Mutations in a minibinder designed against a fungal deaminase

The target is diaminohydroxyphosphoribosylamino-pyrimidine deaminase from Eurotiomycetidae.

Target sequence: MQFHEFLHVIGPEVDDAEEEAFSLFSQQLPSHTLGFVDSRASTLDLTIHGRDFVIRQSPTILSSTRSGGTTGAVVWKITPLIAEWLSSKQNIFWTSSVLNPDSTIVELGCGISGLIAMTLAPSVSHYIVTDQEYVHRLLKENLESNSRATGTGTGKTSTTTSRHHNHHNGRRSRKQTHFSSGCQPDDPMANIIFTTLDWEFDSPSTLKQVLDIRVQGAESHPSSGSQHNATSGKKGEEPREMEGAAKGDPGFDLLLACDCIYNDALIEPFVQTCADICRLRPGFIPPSSPSPEGEGEGMGTCVQESSSFAADRRNPTVCVIAQQLRAPDVFESWLQAALEEFWVWRVCDEVAGKELEGGSGYVVHVLVLRG

Starting binder, 63 residues: MEELREIAEFLREMLQEIIEYMEEHPDLSSDERKAARRIFRFLAKKLWEVEEKIEEIEREEEE

Here is the predicted structure of the unmutated complex.
């Protein structure tokens, strides 16, 4: 499927923030089914595509008054919905190959759960999760305890997990859970990497470089002659050679932000961070809409005249913004800022499905950087 | 609490009236549409604030 065809199927284009806000907020929205999964629980049991997760969260951190907010300390109801929706292989993101096994994903404001990352990472090349430092410990614990390769997966059925990962005594336990995978060949979580990203102060231009460090530099030494005694002959593939930034691709296939828009003071930094990440790849030039003559040479191209690199053309980064509809003025301000940098589509009901369709109180937009 | 719920119901009513007015008058000028949408946005924000306060009180009563 061509990239412009993917955008056609995803839903209607949005070009006016006031009209979009009016359309969305004029719906009858549920008032009591949104928000947190359970803000007072220290653990949550969640199931996504038949896979069980036990997520530890921190009601205590949620109630703190830290600068920059702490809403990522507990799981929001939208998070498991997005995890289920975006990880479904029948989703247009997969059937169009926008997401594929070679994809690299970056998530902004991932929170403590890692739930979306854990459901997507087995199906992509690399997944970078970003947030503030305060989420790091719990996120690491959740990634480690829910790893399929640890053998503790069946432990969830035994509920032996009355042991909370509260190791906050200022002193490390000698029985420290090891943050590198203890499970060699079948650890699907080995490709999830956390890094901090402050929307106001950090530049995301080198964000993808964490993959070189965390992945053992495999991508920087493709000719290392790695002996591929992996379980399948497919593991015989050498990591790709890194000639500069990711073999000429410093960017990402997908940028995901789930429920990041709630503080009007952070709207501009957030939009700018999204734009800076997406700017690591070429922007999108739409084909002439209903242009009658010439199909544009099979154009609909993601790449303008910069196609002087005819051999290595890549699609623009697809930026997915999922959110609960909250304060309409904050939403409109975000969308006004976003429309300056991005083409915007709203994900239609047929693509979103029942849990995310119109009237649900949630909305998903697809953003693509302007050319 | 009951007063907050009454305010929320009134705001929902006003929002619905604005929606119906715009549907019944497709001939509104561009400026008139923008004005109506801005009034809608203001009232919808107030409804959101009232609903958030109701939820906060209900959450505290469960604690």
């Amino acid at each position: 499927m061509q990239f412009h065809e993917f955008l056609h199927v995803i839903g209607p284009e949005v070009d006016d923030a006031e009209e979009e806000a009016f359309s969305l907020f004029s719906q009858q929205l549920p008032s009591h089914t949104l928000g947190f999964v359970d803000s007072r629980a220290s653990t949550l049991d969640l199931t996504i595509h038949g896979r069980d997760f036990v997520i530890r969260q921190s009601p205590t951190i949620l109630s703190s008054t830290r600068s920059g907010g702490t809403t990522g300390a507990v799981v929001w109801k939208i998070t498991p919905l997005i995890a289920e929706w975006l990880s479904s292989k029948q989703n247009i993101f997969w059937t169009s190959s926008v997401l594929n096994p070679d994809s690299t994903i970056v998530e902004l404001g991932c929170g403590i759960s890692g739930l979306i990352a854990m459901t997507l990472a087995p199906s992509v090349s690399h997944y970078i999760v970003t947030d503030q430092e305060y989420v790091h410990r719990l996120l690491k614990e959740n990634l480690e305890s829910n790893s399929r390769a640890t053998g503790t997966g069946t432990g969830k059925t035994s509920t032996t997990t009355s042991r909370h990962h509260n190791h906050h005594n200022g002193r490390r336990s000698r029985k420290q859970t090891h943050f590198s995978s203890g499970c060699q060949p079948d650890d699907p979580m080995a490709n999830i990497i956390f890094t901090t990203l402050d929307w106001e102060f950090d530049s995301p231009s080198t964000l993808k470089q964490v993959l070189d460090i965390r992945v053992q530099g495999a991508e920087s030494h493709p000719s290392s002659g790695s002996q591929h005694n992996a379980t399948s002959g497919k593991k015989g593939e050498e990591p790709r050679e890194m000639e500069g930034a990711a073999k000429g691709d410093p960017g990402f296939d997908l940028l995901l932000a789930c429920d990041c828009i709630y503080n009007d003071a952070l709207i501009e930094p957030f939009v700018q961070t999204c734009a800076d990440i997406c700017r690591l790849r070429p922007g999108f030039i739409p084909p002439s809409s209903p242009s009658p003559e010439g199909e544009g040479e099979g154009m609909g191209t993601c790449v303008q005249e910069s196609s002087s690199f005819a051999a290595d053309r890549r699609n623009p980064t697809v930026c997915v913004i999922a959110q609960q509809l909250r304060a309409p003025d904050v939403f409109e301000s975000w969308l006004q800022a976003a429309l300056e940098e991005f083409w915007v589509w709203r994900v239609c009901d047929e693509v979103a499905g029942k849990e995310l369709e119109g009237g649900s109180g949630y909305v998903v937009h697809v953003l693509v950087l302007r050319g | 609490m009951e007063e907050l719920r009454e305010i929320a119901e009134f705001l929902r009513e006003m929002l619905q009236e604005i929606i119906e007015y715009m549907e019944e008058h497709p001939d509104l000028s561009s400026d008139e549409r923008k004005a109506a949408r801005r009034i809608f946005r203001f009232l919808a924000k107030k409804l959101w604030e009232v609903e958030e306060k109701i939820e906060e009180i209900e959450r505290e009563e469960e604690e």

The site includes a target helix bearing Phe22, Phe25 and Ser26 beside the acidic Glu18 and Glu19, and a second patch from Arg326 to Glu332. The binder meets it with two helices, chiefly the second. All structures and binding outcomes here are computational estimates, and none has been measured. Each mutant is made from, and compared with, the running best, initially the starting binder.

Mutant 1. I19F replaces a first-helix isoleucine that rests against target Phe22 and Ser26. Its predicted consequence is far worse binding. No reliable bound arrangement emerges, possibly because the larger ring does not fit beside Phe22. Ile19 stays.

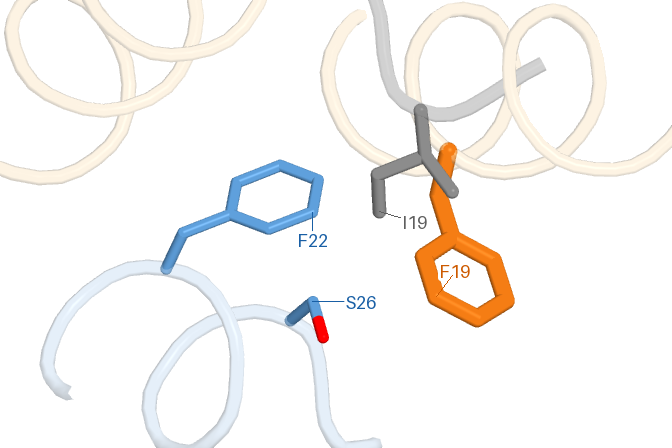
I19F beside target Phe22 and Ser26, with the old side chain gray, the new one orange and target residues blue. Dashes in these pictures mark polar contacts in a single prediction; the text follows the consensus of the predictions, so the two can differ.

Mutant 2. E55H changes a second-helix glutamate that has no persistent target contact. With it present, the binder's hold is expected to stay about the same. His55 lies against target Thr33, a contact that apparently adds little, and is not kept.

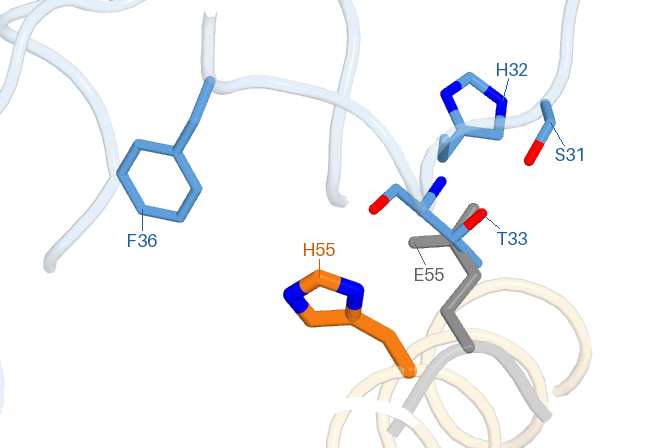
E55H with target Ser31, His32, Thr33 and Phe36.

Mutant 3. E55D shortens the same unengaged glutamate while preserving its charge. The change leaves predicted affinity essentially unaltered. Asp55 only grazes target His32 and Thr33, probably too lightly to matter. Glu55 stays.

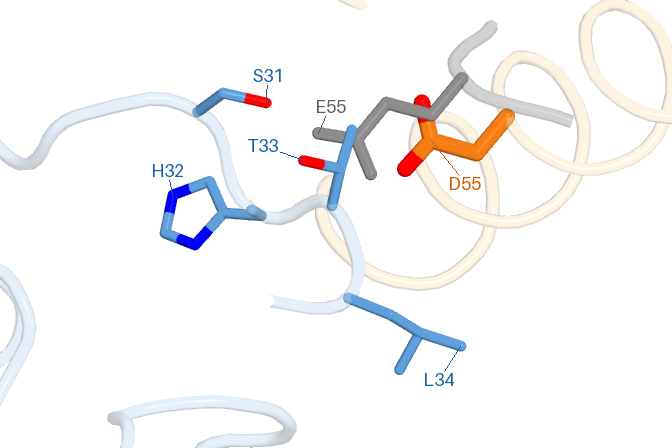
E55D with target Ser31, His32, Thr33 and Leu34.

Mutant 4. A44V+E62D alters two second-helix residues: Ala44, which brushes target Pro328, and Glu62, which has no regular partner. With this pair, modelled binding weakens greatly, and the binder cannot be placed with confidence. Crowding of Pro328 by the branched valine is plausible, but neither mutation is tested alone. Both are discarded.

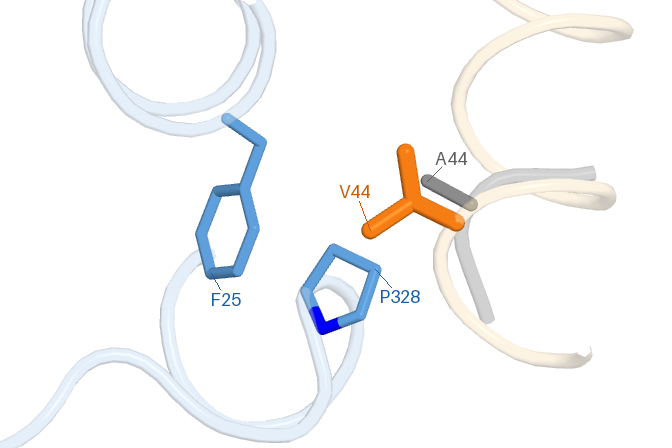
A44V with target Phe25 and Pro328.

Mutant 5. R37N+E58L also falls in the second helix. Arg37 lies against target Phe22 and forms a salt bridge with Glu19, whereas Glu58 makes no lasting contact. The predicted result is much poorer binding, with no dependable model of the complex. Loss of the long arginine's contacts is the likelier cause, although Leu58 may contribute. Neither is kept.

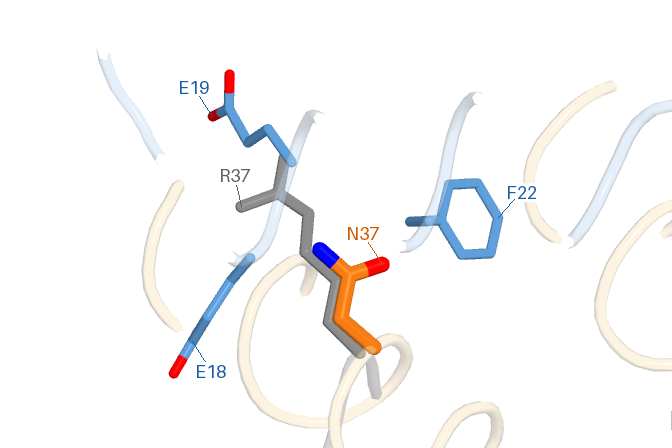
R37N with target Glu18, Glu19 and Phe22.

Mutant 6. F40M replaces the second-helix ring seated against target Phe22, Phe25 and Ser26. With methionine present, the binder's hold is expected to loosen sharply. No convincing bound position is found, suggesting that a flexible hydrophobic chain cannot stand in for a flat ring against these phenylalanines. Phe40 stays.

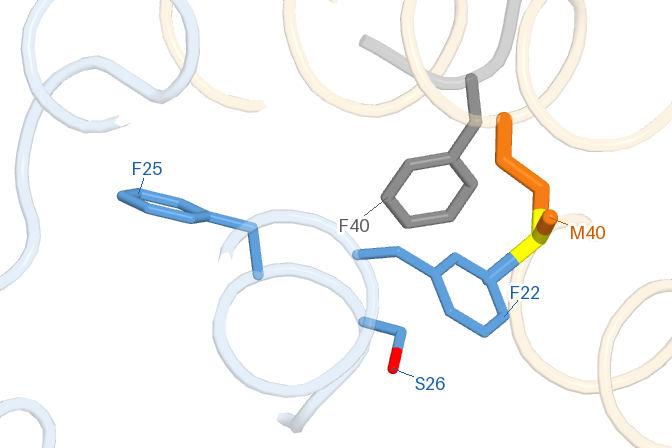
F40M with target Phe22, Phe25 and Ser26.

Mutant 7. R37Y exchanges the arginine that contacts target Glu19 and Phe22 for tyrosine. The change increases predicted affinity. Tyr37 lies across target Glu18, Glu19 and Phe22, and binder Ala44 settles against target Pro328. Broad packing by the ring seems to outweigh the lost salt bridge. This mutant becomes the running best.

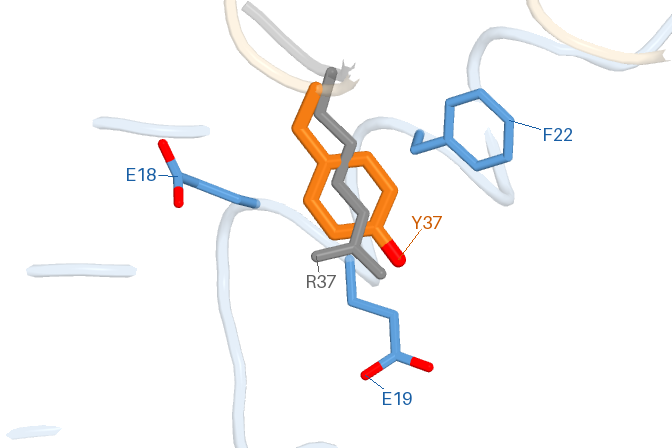
R37Y with target Glu18, Glu19 and Phe22.

Mutant 8. E56I+R59Y changes two residues late in the second helix, neither in consistent contact with the target. With both, computed binding improves. Ile56 meets target Leu34, while Tyr59 hydrogen-bonds to target Ser39, makes a backbone hydrogen bond with Arg40, and rests against Arg40 and Leu62. Extending the interface onto these loops probably explains the gain, though the credit cannot be divided. Both join Tyr37 in the running best.

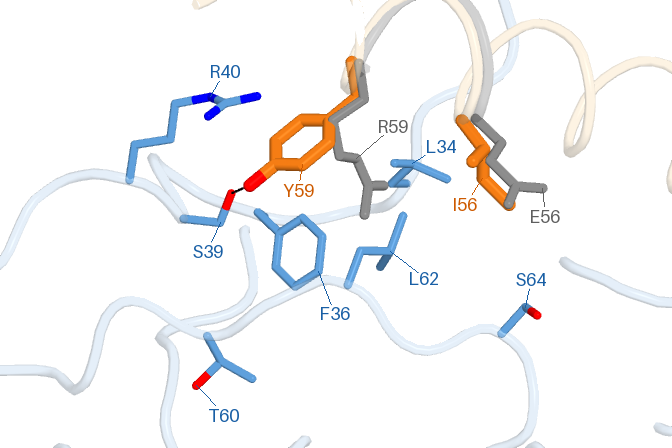
E56I+R59Y with target residues including Leu34, Ser39, Arg40 and Leu62.

Mutant 9. E62K reverses the charge of a residue near the binder's C terminus that skims target Arg40. The predicted effect on binding is negligible. Lys62 touches Arg40 just as lightly, so charge seems unimportant here. The mutation is not kept.

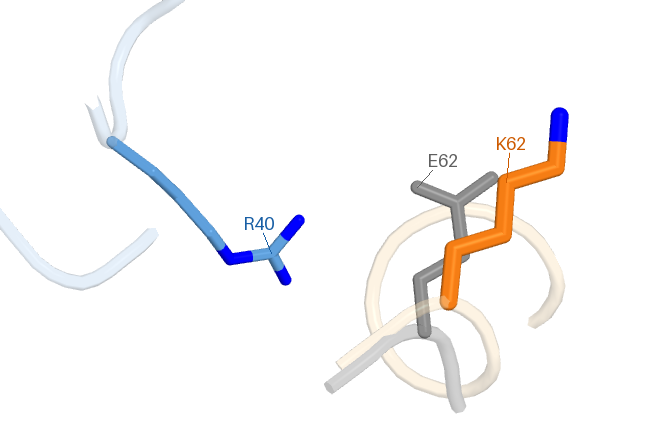
E62K with target Arg40.

Mutant 10. Y37N removes the ring spanning target Glu18, Glu19 and Phe22. With asparagine present, the modelled hold loosens greatly. Asn37 scarcely reaches Phe22 and appears too short to cover this surface, which also fits mutant 5. Tyr37 stays.

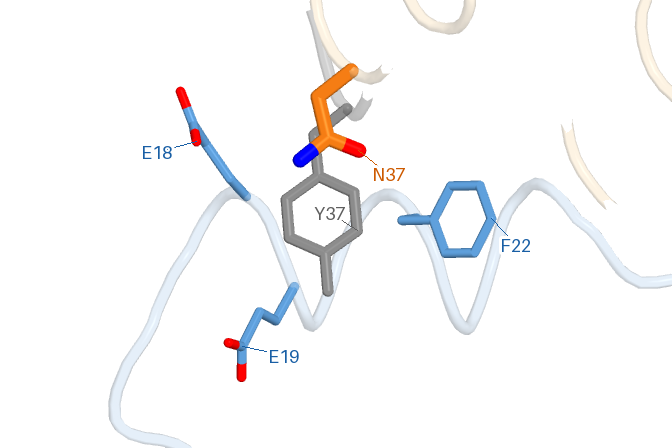
Y37N with target Glu18, Glu19 and Phe22.

Mutant 11. E62V puts a small hydrophobic residue in place of the glutamate that skims target Arg40. The change does not appreciably alter predicted affinity. Val62 has no stable partner on the target, consistent with a peripheral position, and is not kept.

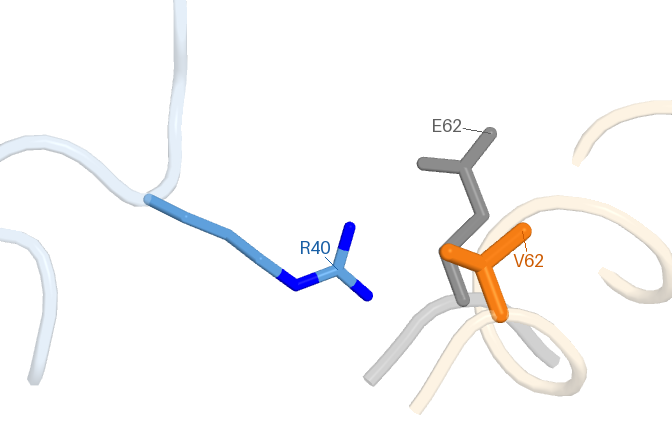
E62V with target Arg40.

Mutant 12. Y37R+I56Q replaces the tyrosine on target Glu18, Glu19 and Phe22 and the isoleucine on target Leu34. With these mutations, predicted binding weakens. Arg37 packs against Glu19 and Phe22 but not Glu18, and Gln56 leaves Leu34 and only brushes target Arg66. The reversion probably costs something, given mutant 7, but the share due to Gln56 is unknown. Both are discarded.

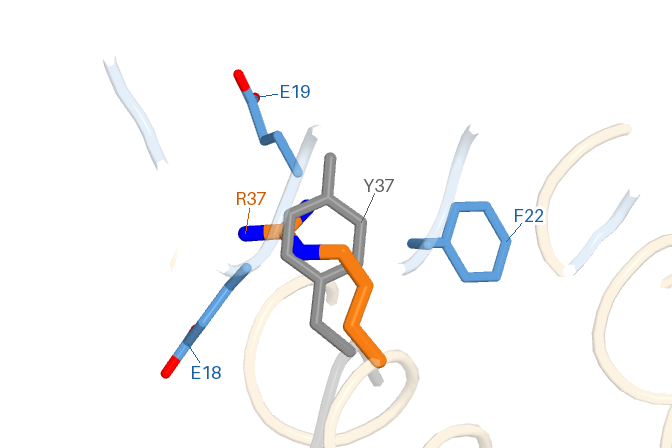
Y37R with target Glu18, Glu19 and Phe22.

Mutant 13. E52N neutralizes a second-helix residue in marginal contact with target His32 and Leu34. The computed outcome is about the same binding. Asn52 remains equally marginal, and a new salt bridge between binder Glu63 and target Arg40 brings no evident net benefit. Glu52 stays.

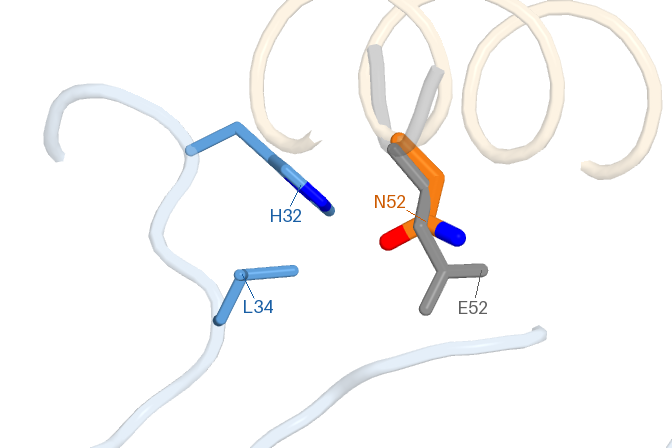
E52N with target His32 and Leu34.

Mutant 14. Y59W enlarges the ring that engages target Ser39, Arg40 and Leu62. With tryptophan present, the binder's hold is expected to remain similar. Trp59 still hydrogen-bonds to Ser39 and now lies against it and Leu34, while binder Arg41 gains a salt bridge with target Glu18. The contacts gained may offset those lost. Tyr59 stays.

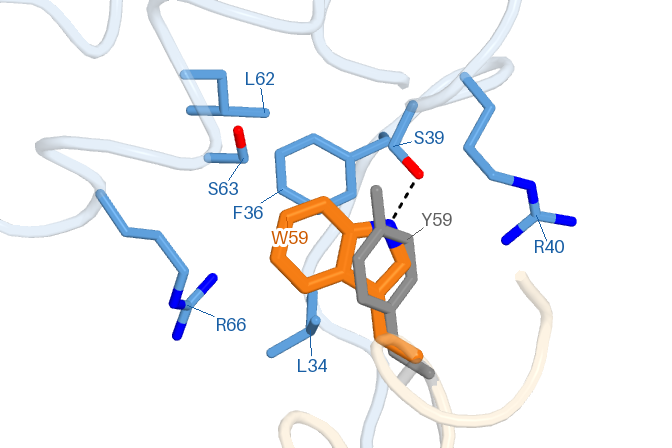
Y59W with target residues including Leu34, Ser39, Arg40 and Leu62.

Mutant 15. Y37E substitutes an acid for the tyrosine covering target Glu18, Glu19 and Phe22. With this mutation, predicted binding weakens severely. Glu37 still contacts Phe22, but its negative charge sits near Glu18, and repulsion probably compounds the loss of the ring. The binder shifts, bringing its Arg12, Leu15 and Phe40 against target Leu29, while its Arg41 loses packing with target Asp329 and its Tyr59 loses the hydrogen bond to Ser39. Tyr37 stays.

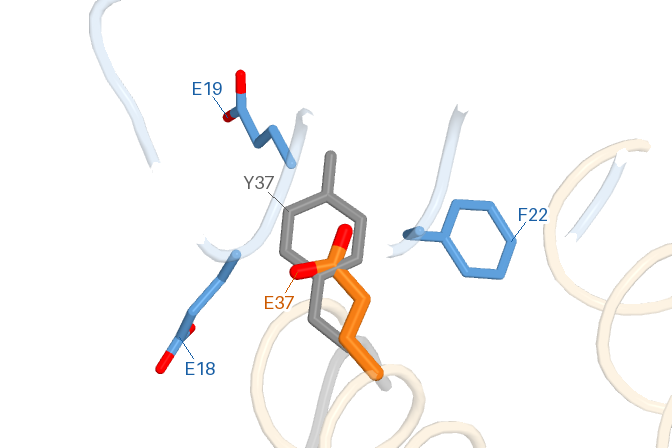
Y37E with target Glu18, Glu19 and Phe22.

Mutant 16. F40H puts a smaller, polar ring in place of the phenylalanine against target Phe22, Phe25 and Ser26. The change increases predicted affinity. His40 preserves that packing and adds a hydrogen bond to Ser26. Elsewhere, binder Glu63 forms a salt bridge with target Arg40, and binder Glu55 loses packing with target His32. Unlike methionine, histidine offers both a flat ring and a good partner for the serine hydroxyl, which likely explains the gain. It is carried forward.

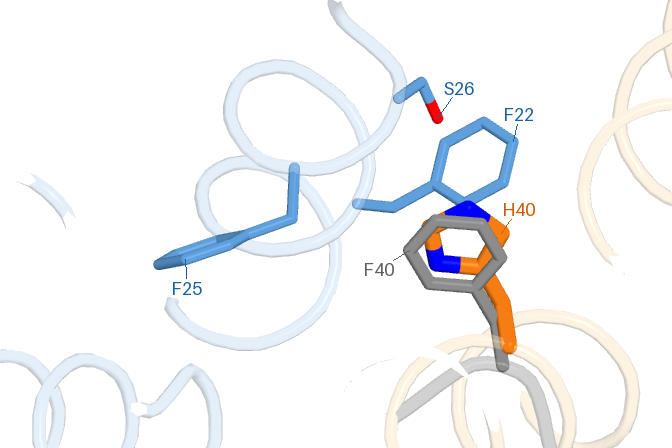
F40H with target Phe22, Phe25 and Ser26.

The overall best is mutant 16, which carries R37Y+F40H+E56I+R59Y. It is predicted to bind far better than the starting binder, and its interface is modelled with confidence.

Final sequence: MEELREIAEFLREMLQEIIEYMEEHPDLSSDERKAAYRIHRFLAKKLWEVEEKIEIIEYEEEE

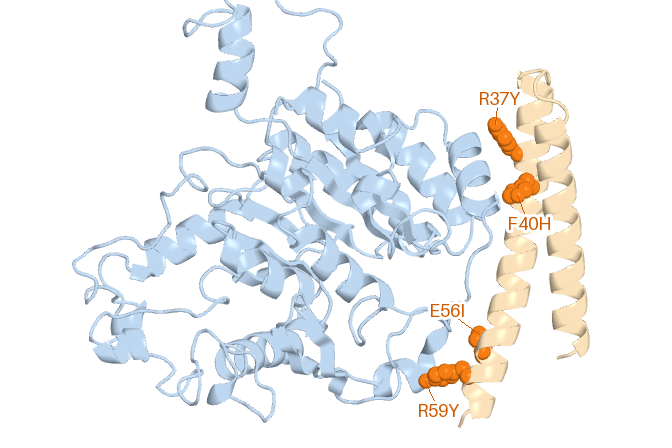
The final complex, with the target pale blue, the binder pale orange and the side chains that differ from the start as orange spheres.

The predictions favor a binder built around target Phe22, with rings at binder positions 37 and 40. Of the residues tried, tyrosine does best at 37, covering Phe22 and the adjacent glutamates without adding negative charge. Histidine does best at 40, combining aromatic packing with a hydrogen bond to target Ser26. Binder Ile19 and Met22 complete this cluster, and Lys34 pairs with target Glu18. On the second patch, binder Arg41 and Lys45 form salt bridges with target Glu332 and Asp329, respectively, and Trp48 covers target Arg326 and Ala327, although these binder positions are not varied.

The predictions also favor reaching the target loops around Leu34, Ser39 and Arg40, with a hydrophobic residue at binder position 56 together with a hydrogen-bonding aromatic, tyrosine or tryptophan, at 59. Binder Glu55 and Glu63 add polar contacts there in the final model, but the substitutions tried at 52, 55 and 62 make little predicted difference. The models disfavor a short or acidic residue at 37, methionine at 40, phenylalanine at 19 and, less certainly, valine at 44.